# Mutating a minibinder against Cas2

The target is the bacterial CRISPR-associated endoribonuclease Cas2.

Target sequence: MRKHFVVVSYDICNDRRRRKVMKIMEGFGERVQYSVFECRLTLAQVGRLQKRLRRWVNPQEDSVRFYFLTRRETGRILVLGVGEVTPERRYYVL

Starting binder sequence: GYSGLSDEEIKEKAAIFEKALTSVAEENIGKDSLDVSPEQMAVAKYFALIAAANPKAYELAEEIVDRLAKKYNNSNLFWLFGYLIAEAEDKLQ

Folding the sequences together gives this model.
Amino acid sequence: MRKHFVVVSYDICNDRRRRKVMKIMEGFGERVQYSVFECRLTLAQVGRLQKRLRRWVNPQEDSVRFYFLTRRETGRILVLGVGEVTPERRYYVL
Amino acid sequence: GYSGLSDEEIKEKAAIFEKALTSVAEENIGKDSLDVSPEQMAVAKYFALIAAANPKAYELAEEIVDRLAKKYNNSNLFWLFGYLIAEAEDKLQ
Repeated sequence: MRKHFVVVSYDICNDRRRRKVMKIMEGFGERVQYSVFECRLTLAQVGRLQKRLRRWVNPQEDSVRFYFLTRRETGRILVLGVGEVTPERRYYVL
Repeated sequence: GYSGLSDEEIKEKAAIFEKALTSVAEENIGKDSLDVSPEQMAVAKYFALIAAANPKAYELAEEIVDRLAKKYNNSNLFWLFGYLIAEAEDKLQ
């Protein structure tokens, strides 16, 4: 199944909700900054992520942004300082 | 079952799905939310069940959603169908 490269950035105003959001995100991607994750997700996984996040995001004061990047766009991410763009994972089925 | 559909049957049902999603996208141009009629939702849910059970249907659904989301600049289509696929997977367990 095709995976999308999705950068998820959030600004959650409440500490408890922010910790819940971060814990959910740890199940879907790699934390690259305090509130920024790089995820490689199928369409169904995007749906599950959105469903789980909805409980903890207050629409009156919080925001979560999903940036869907193509392979070409992902290859043009510049990192100054520590870290790298989350690599694609590959394996062979024997 | 849903996993046993022929390629021709999948294409026929995908065309119905695409027509419904196109109507949704057109009717929601410029909106912050996505208003979906019960009929449109039923069509989308039905194809989500097929896509959850059939890899060929899944690939076709993803192509349709990606193309329409781009054409109408509307990521809410990913939101809608991703949610429906996740629900369909739960129902088929």

All structures and binding outcomes here come from computed models of the complex, not from measurements.

## Trial 1

What do F78K and I85L, both in binder helix 4, do to the starting design?

Result: Predicted binding is greatly improved, and this variant becomes the working design. The starting binder has no reliable placement on Cas2, whereas this one docks with L85 against target L43 and A44, a nonpolar patch suited to leucine. Binder K78 lies near the similarly charged target R2, which is no obvious help. The gain cannot be assigned to either mutation alone.

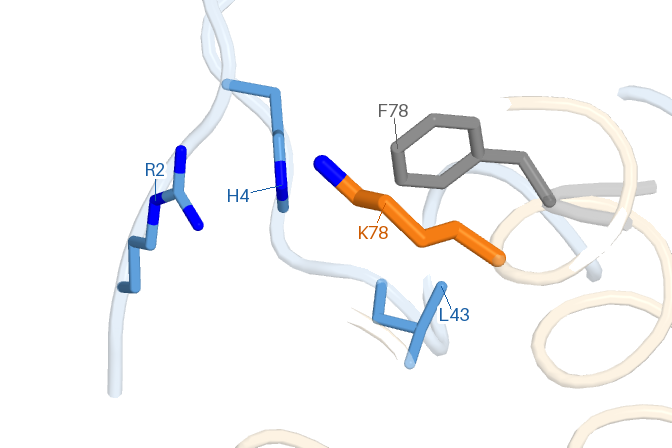
F78K near target R2, H4 and L43, with the old side chain gray, the new one orange and target residues blue. In every panel, a dashed line is a polar contact in that particular model; a bond that most other predictions lack is treated as absent in the text.

## Trial 2

How does adding a hydroxyl group in helix 4, through A86S, affect the binder?

Result: The calculation strongly disfavors it, so A86 stays. The alanine rests against target G47 and R48 and forms a backbone hydrogen bond to R48. With serine, the binding position becomes uncertain. This close approach to the target helix probably suits a small, nonpolar side chain.

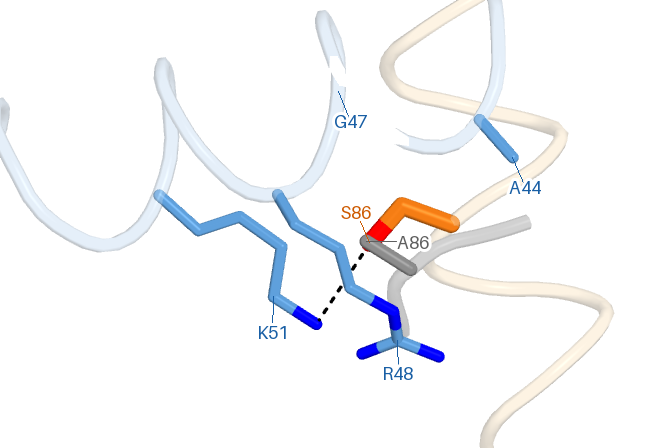
A86S beside target A44, G47, R48 and K51.

## Trial 3

What happens when W79S and Y83E replace two aromatic residues of helix 4 with polar ones?

Result: The variant ranks far below the working design and is set aside. Binder W79 contacts target H4, L43, V46 and F68, while binder Y83 lies along target Q50, K51 and R54, hydrogen bonding to R54. The variant yields no dependable complex. Lost packing is a likely cause, though the two effects are not separated.

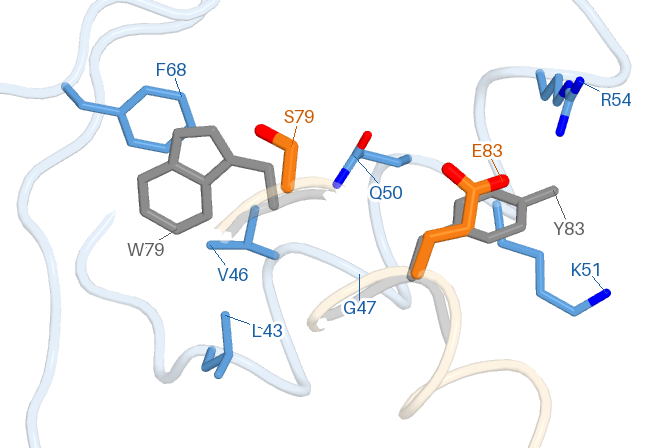
W79S and Y83E overlaid on the working design's pose, near target L43, Q50, K51, R54 and F68.

## Trial 4

How does the binder fare with W79V and A86Q, which shrink one helix 4 side chain and lengthen another?

Result: The pair is expected to reduce affinity sharply and is not kept. The model no longer places the binder with confidence. Valine may be too short to reach the target surface around V46 and F68 that tryptophan covers, and glutamine may crowd target G47 and R48. Either or both could be responsible.

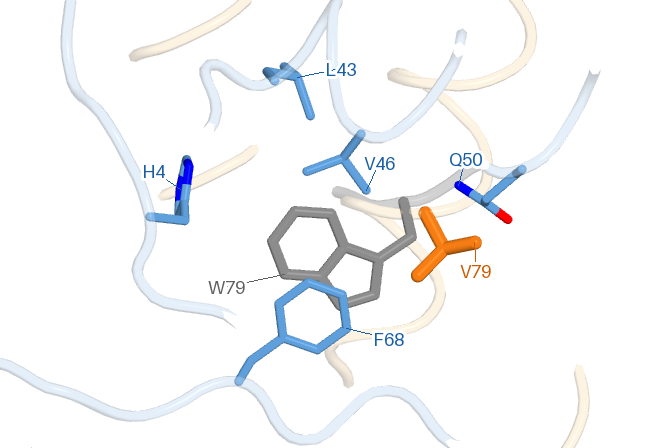
W79V overlaid on the working design's pose, with target H4, L43, V46, Q50 and F68.

## Trial 5

What does W79L do on its own?

Result: The calculation favors it, and L79 enters the working design. Leucine retains the backbone hydrogen bond to target Q50 and the contact with F68, and trades packing on target H4, L43 and V46 for Q50 and F66. Elsewhere, binder E62 now meets target L43, binder S75 and K78 meet target F68, and K78 is no longer close to target R2. A medium-sized hydrophobic residue seems to fill this site while letting its neighbors settle against Cas2.

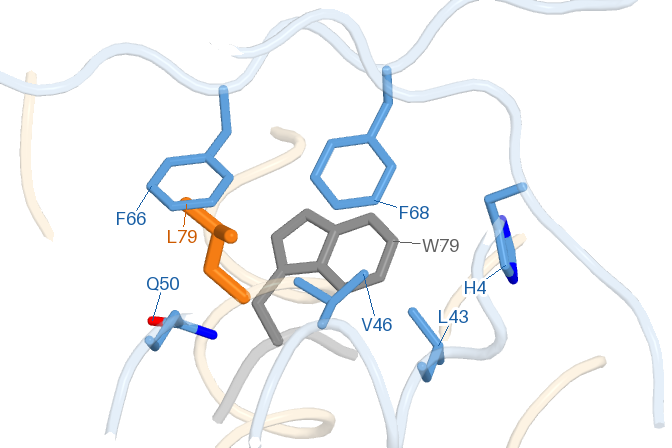
W79L among target H4, L43, V46, Q50, F66 and F68.

## Trial 6

What is the effect of D90L, near the end of binder helix 4?

Result: Predicted binding is much reduced, so D90 remains. The aspartate forms salt bridges with target R48 and K51. Leucine cannot pair with those positive charges, which may be why the variant has no well-defined binding mode.

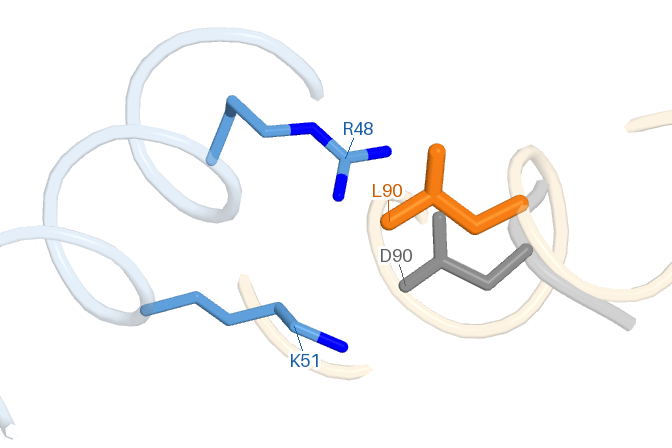
D90L superimposed on the working design's pose, beside target R48 and K51.

## Trial 7

How does a larger nonpolar side chain, introduced by A86L, compare with alanine?

Result: It ranks far lower, and the working design keeps A86. Alanine's close fit against target G47 and R48 gives way to an uncertain placement of the binder. Together with A86S, this suggests that the site restricts size as well as polarity: leucine probably holds the helices too far apart.

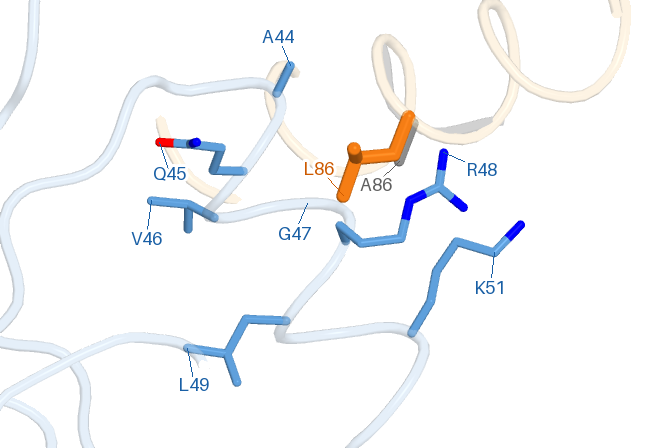
A86L overlaid on the working design's pose, along the target helix around A44, G47, R48 and K51.

## Trial 8

What follows when L79R puts a positive charge into helix 4?

Result: The mutation is heavily disfavored by the calculation, and L79 is retained. Leucine sits against target Q50 and the rings of F66 and F68, while the arginine variant finds no convincing position. Burying a charge against this largely hydrophobic patch would strip it of water, probably with little compensation.

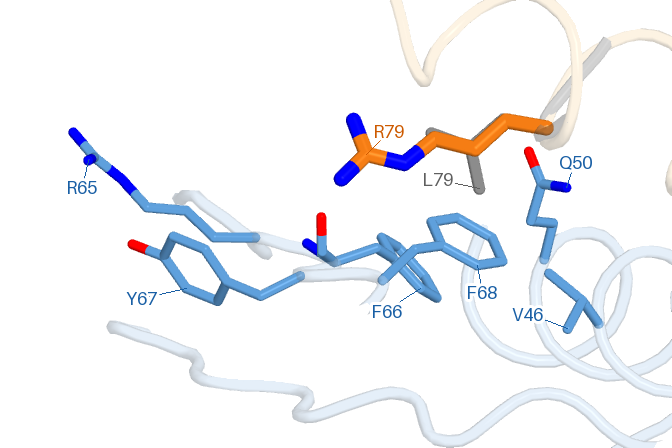
L79R superimposed on the working design's pose, near target V46, Q50, F66 and F68.

## Trial 9

How does the binder respond to an aromatic ring at position 90, through D90W?

Result: A large drop in affinity is expected, and the mutation is discarded. The salt bridges to target R48 and K51 are removed, and no reliable complex emerges. Tryptophan can stack against arginine or lysine, but here it does not appear to substitute for a negative charge.

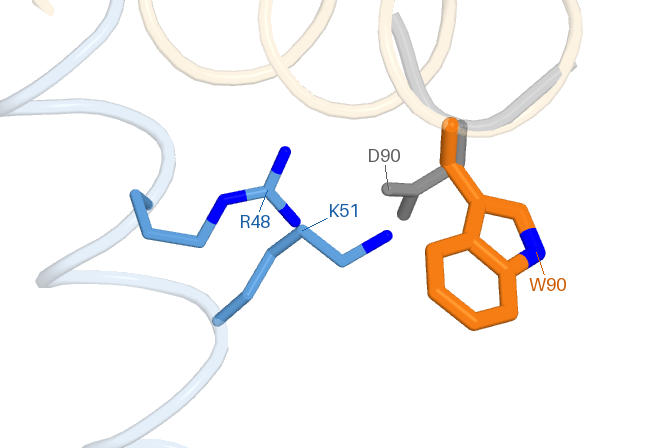
D90W overlaid on the working design's pose, with target R48 and K51.

## Trial 10

What do L85F and A86Y do at adjacent positions of helix 4?

Result: Together they rank much lower, so neither is carried forward. Binder L85 fits against target L43 and A44, and binder A86 against target G47 and R48. With both rings present, the docking is unresolved. Crowding by tyrosine would agree with the A86L outcome, but the effect of L85F alone is unknown.

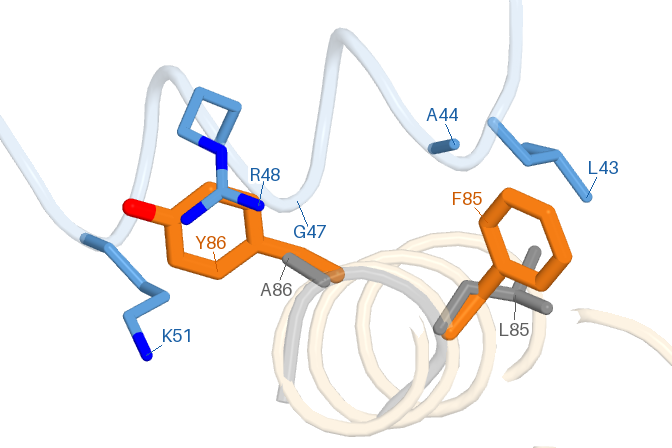
L85F and A86Y placed on the working design's pose, near target L43, A44, G47, R48 and K51.

## Trial 11

What happens when Y58F removes a hydroxyl group from binder helix 3?

Result: Predicted binding is severely reduced, and Y58 stays. Tyrosine lies against target M1, whereas the phenylalanine variant cannot be placed with confidence. Phenylalanine keeps the ring and should be able to pack similarly, so this contact does not explain the size of the loss.

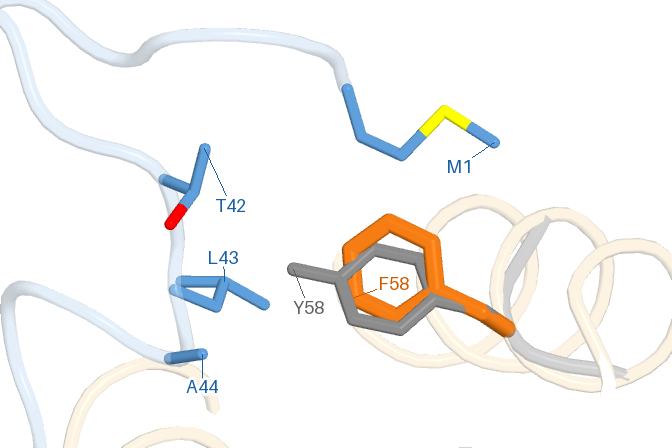
Y58F overlaid on the working design's pose, beside target M1, T42, L43 and A44.

## Trial 12

How does E89V, in helix 4, compare with the working design?

Result: It ranks lower, so E89 is kept. Glutamate forms a salt bridge with target R48, while valine makes no consistent contact with Cas2. The binder still docks, suggesting that this charge pair strengthens the modelled interface without being essential to it.

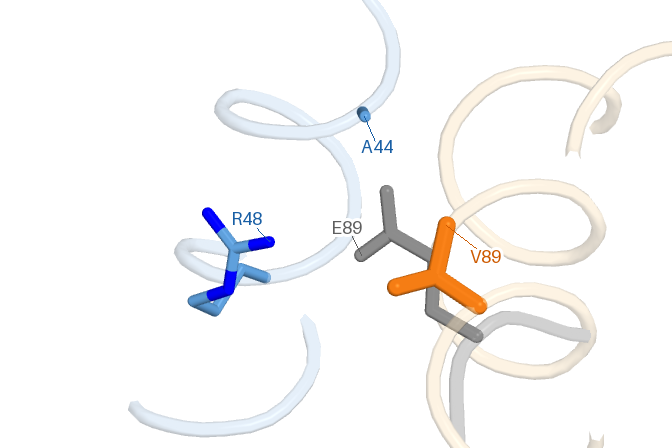
E89V near target A44 and R48.

## Trial 13

What does G82W do in the middle of helix 4?

Result: The calculation disfavors it by a wide margin, and G82 remains. Glycine only grazes target L43, A44 and G47, yet tryptophan leaves the binder without a settled position. The lack of a side chain here probably lets the helices approach closely, so light contact need not mean spare room.

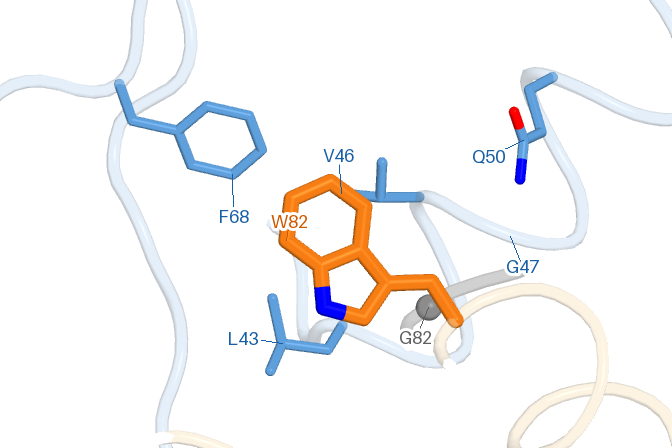
G82W among target L43, V46, G47, Q50 and F68.

## Trial 14

What is the effect of D90Y, which gives the binder a ring bearing a hydroxyl group?

Result: The variant ranks far lower and is dropped. As with leucine and tryptophan, the charge pairing with target R48 and K51 is gone and the binding mode is uncertain. Tyrosine can form hydrogen bonds, but it is neutral and may be too bulky to use its hydroxyl here.

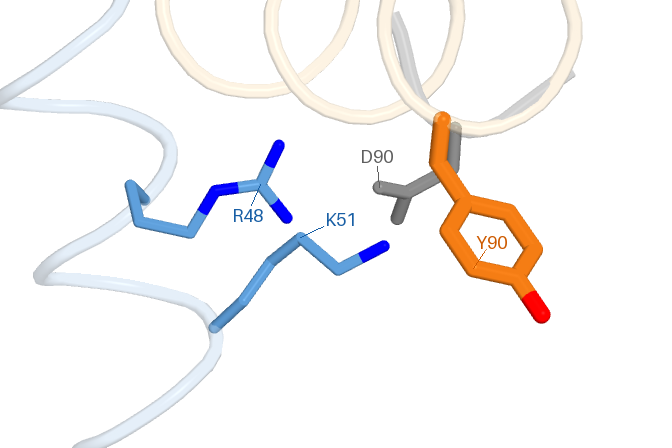
D90Y superimposed on the working design's pose, next to target R48 and K51.

## Trial 15

How does a neutral amide, introduced by D90Q, fare at the same position?

Result: Predicted binding is reduced, and the working design keeps D90. Glutamine offers a hydrogen bond to target K51 in place of the salt bridges to R48 and K51. The loss is smaller than with leucine, tryptophan or tyrosine, suggesting that a flexible polar group does part of aspartate's job while the negative charge adds more.

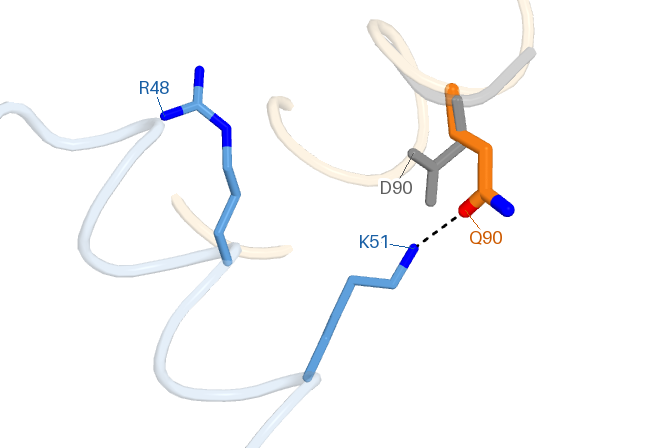
D90Q with target R48 and K51.

## Trial 16

What happens when K78R and E87K are combined in helix 4?

Result: The pair is disfavored by the calculation and is not adopted. Binder R78 contacts target L43 and F68, as lysine does. Binder E87 has a salt bridge with target K51, which the new K87 only brushes, and binder D90 loses its bridge to target R48. Meanwhile, binder Y58 gains a hydrogen bond to the backbone of target L43, and binder E62 meets target R2. The charge reversal plausibly outweighs these gains, although it is not tested alone.

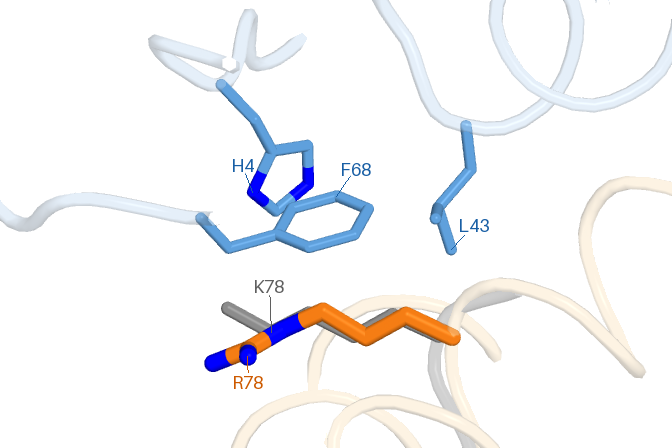
K78R beside target H4, L43 and F68.

## Trial 17

What does D66G do by removing an acidic side chain from binder helix 3?

Result: It is expected to enhance affinity, and G66 joins the working design. Aspartate forms a salt bridge with target R2, whereas glycine has no persistent contact with Cas2. The contacts do not account for the gain, but the trial shows that a design can lose a salt bridge and still rank higher.

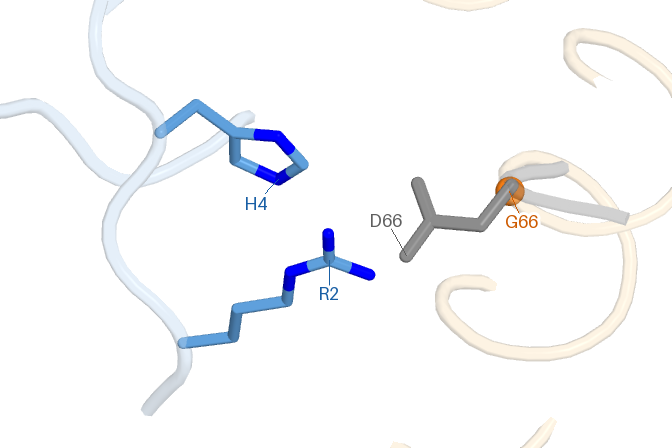
D66G near target R2 and H4.

## Trial 18

How do A15R in helix 1 and K78Y in helix 4 affect the binder?

Result: Predicted binding is greatly reduced, and both are left out. Binder position 15 makes no lasting target contact with either residue. In the working design, K78 is again near target R2 and lies against target L43 and F68. Tyrosine removes the like charge, keeps that packing and adds target H4. Binder Y58 gains a hydrogen bond to the backbone of target L43, but binder A86 loses its backbone hydrogen bond to target R48. Helix 4 may shift, though these changes do not clearly explain so large a loss, and neither mutation is isolated.

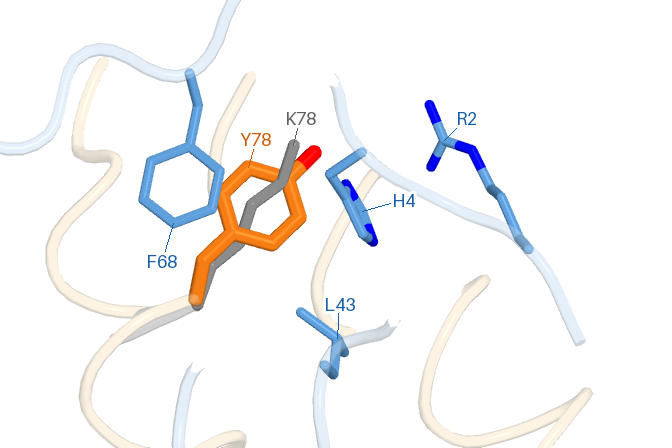
K78Y among target R2, H4, L43 and F68.

## Trial 19

What follows when E62Y in helix 3 is paired with S75F in helix 4?

Result: The variant ranks far lower, leaving the working design unchanged. Binder E62 hydrogen bonds to target H4 and touches L43, while binder S75 rests on target F68. The variant docks differently, with its Y62 making no stable contact and its F75 against target Q50 and F66. The lost hydrogen bond, the added bulk or both may steer it into a less favorable arrangement.

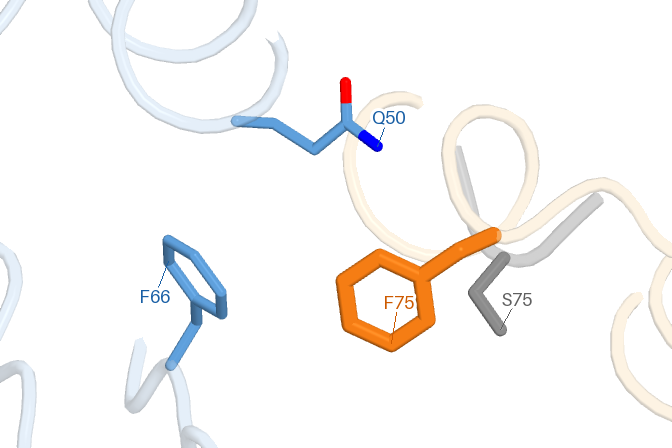
S75F with target Q50 and F66, shown with the working design overlaid on the variant's pose.

## The final design and what Cas2 wants from a binder

The best design of the series carries D66G, F78K, W79L and I85L, and it ranks far higher than the start, with a confidently predicted interface.

Final binder sequence: GYSGLSDEEIKEKAAIFEKALTSVAEENIGKDSLDVSPEQMAVAKYFALIAAANPKAYELAEEIVGRLAKKYNNSNLKLLFGYLLAEAEDKLQ

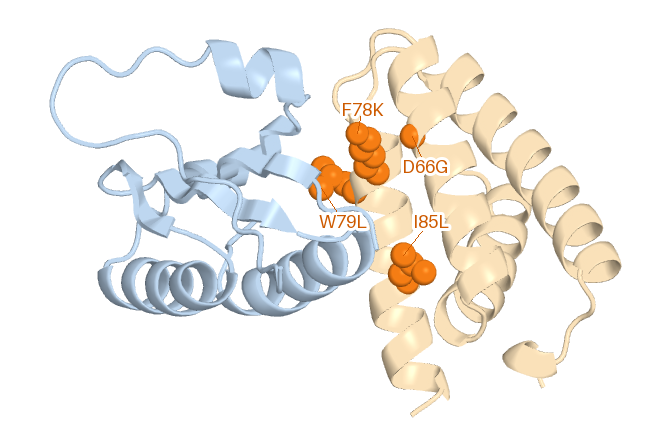
The final complex, with Cas2 pale blue, the binder pale orange and the side chains that differ from the start as orange spheres.

The predictions favor an interface carried mainly by binder helix 4. Leucine at position 79 suits target Q50, F66 and F68 better than tryptophan and far better than arginine. Binder L85 covers target L43 and A44, binder K78 lies on target L43 and F68, binder Y83 on target Q50 and K51, and the small binder S75 on target F68. Those four positions are changed only in pairs of mutations, so their individual preferences are less certain.

Where helix 4 passes target G47, the predictions favor very small binder residues, glycine at 82 and alanine at 86. Farther along they favor acids, with binder E89 pairing with target R48 and binder D90 with target R48 and K51. Helix 3 adds support through Y58 on target M1 and E62 on target H4 and L43, while glycine is preferred to aspartate at binder position 66.

The changes to avoid, by these calculations, are bulk at binder positions 82 and 86, even a small polar group at 86, a positive charge at 79, loss of the acids at 89 and 90, and removal of the Y58 hydroxyl.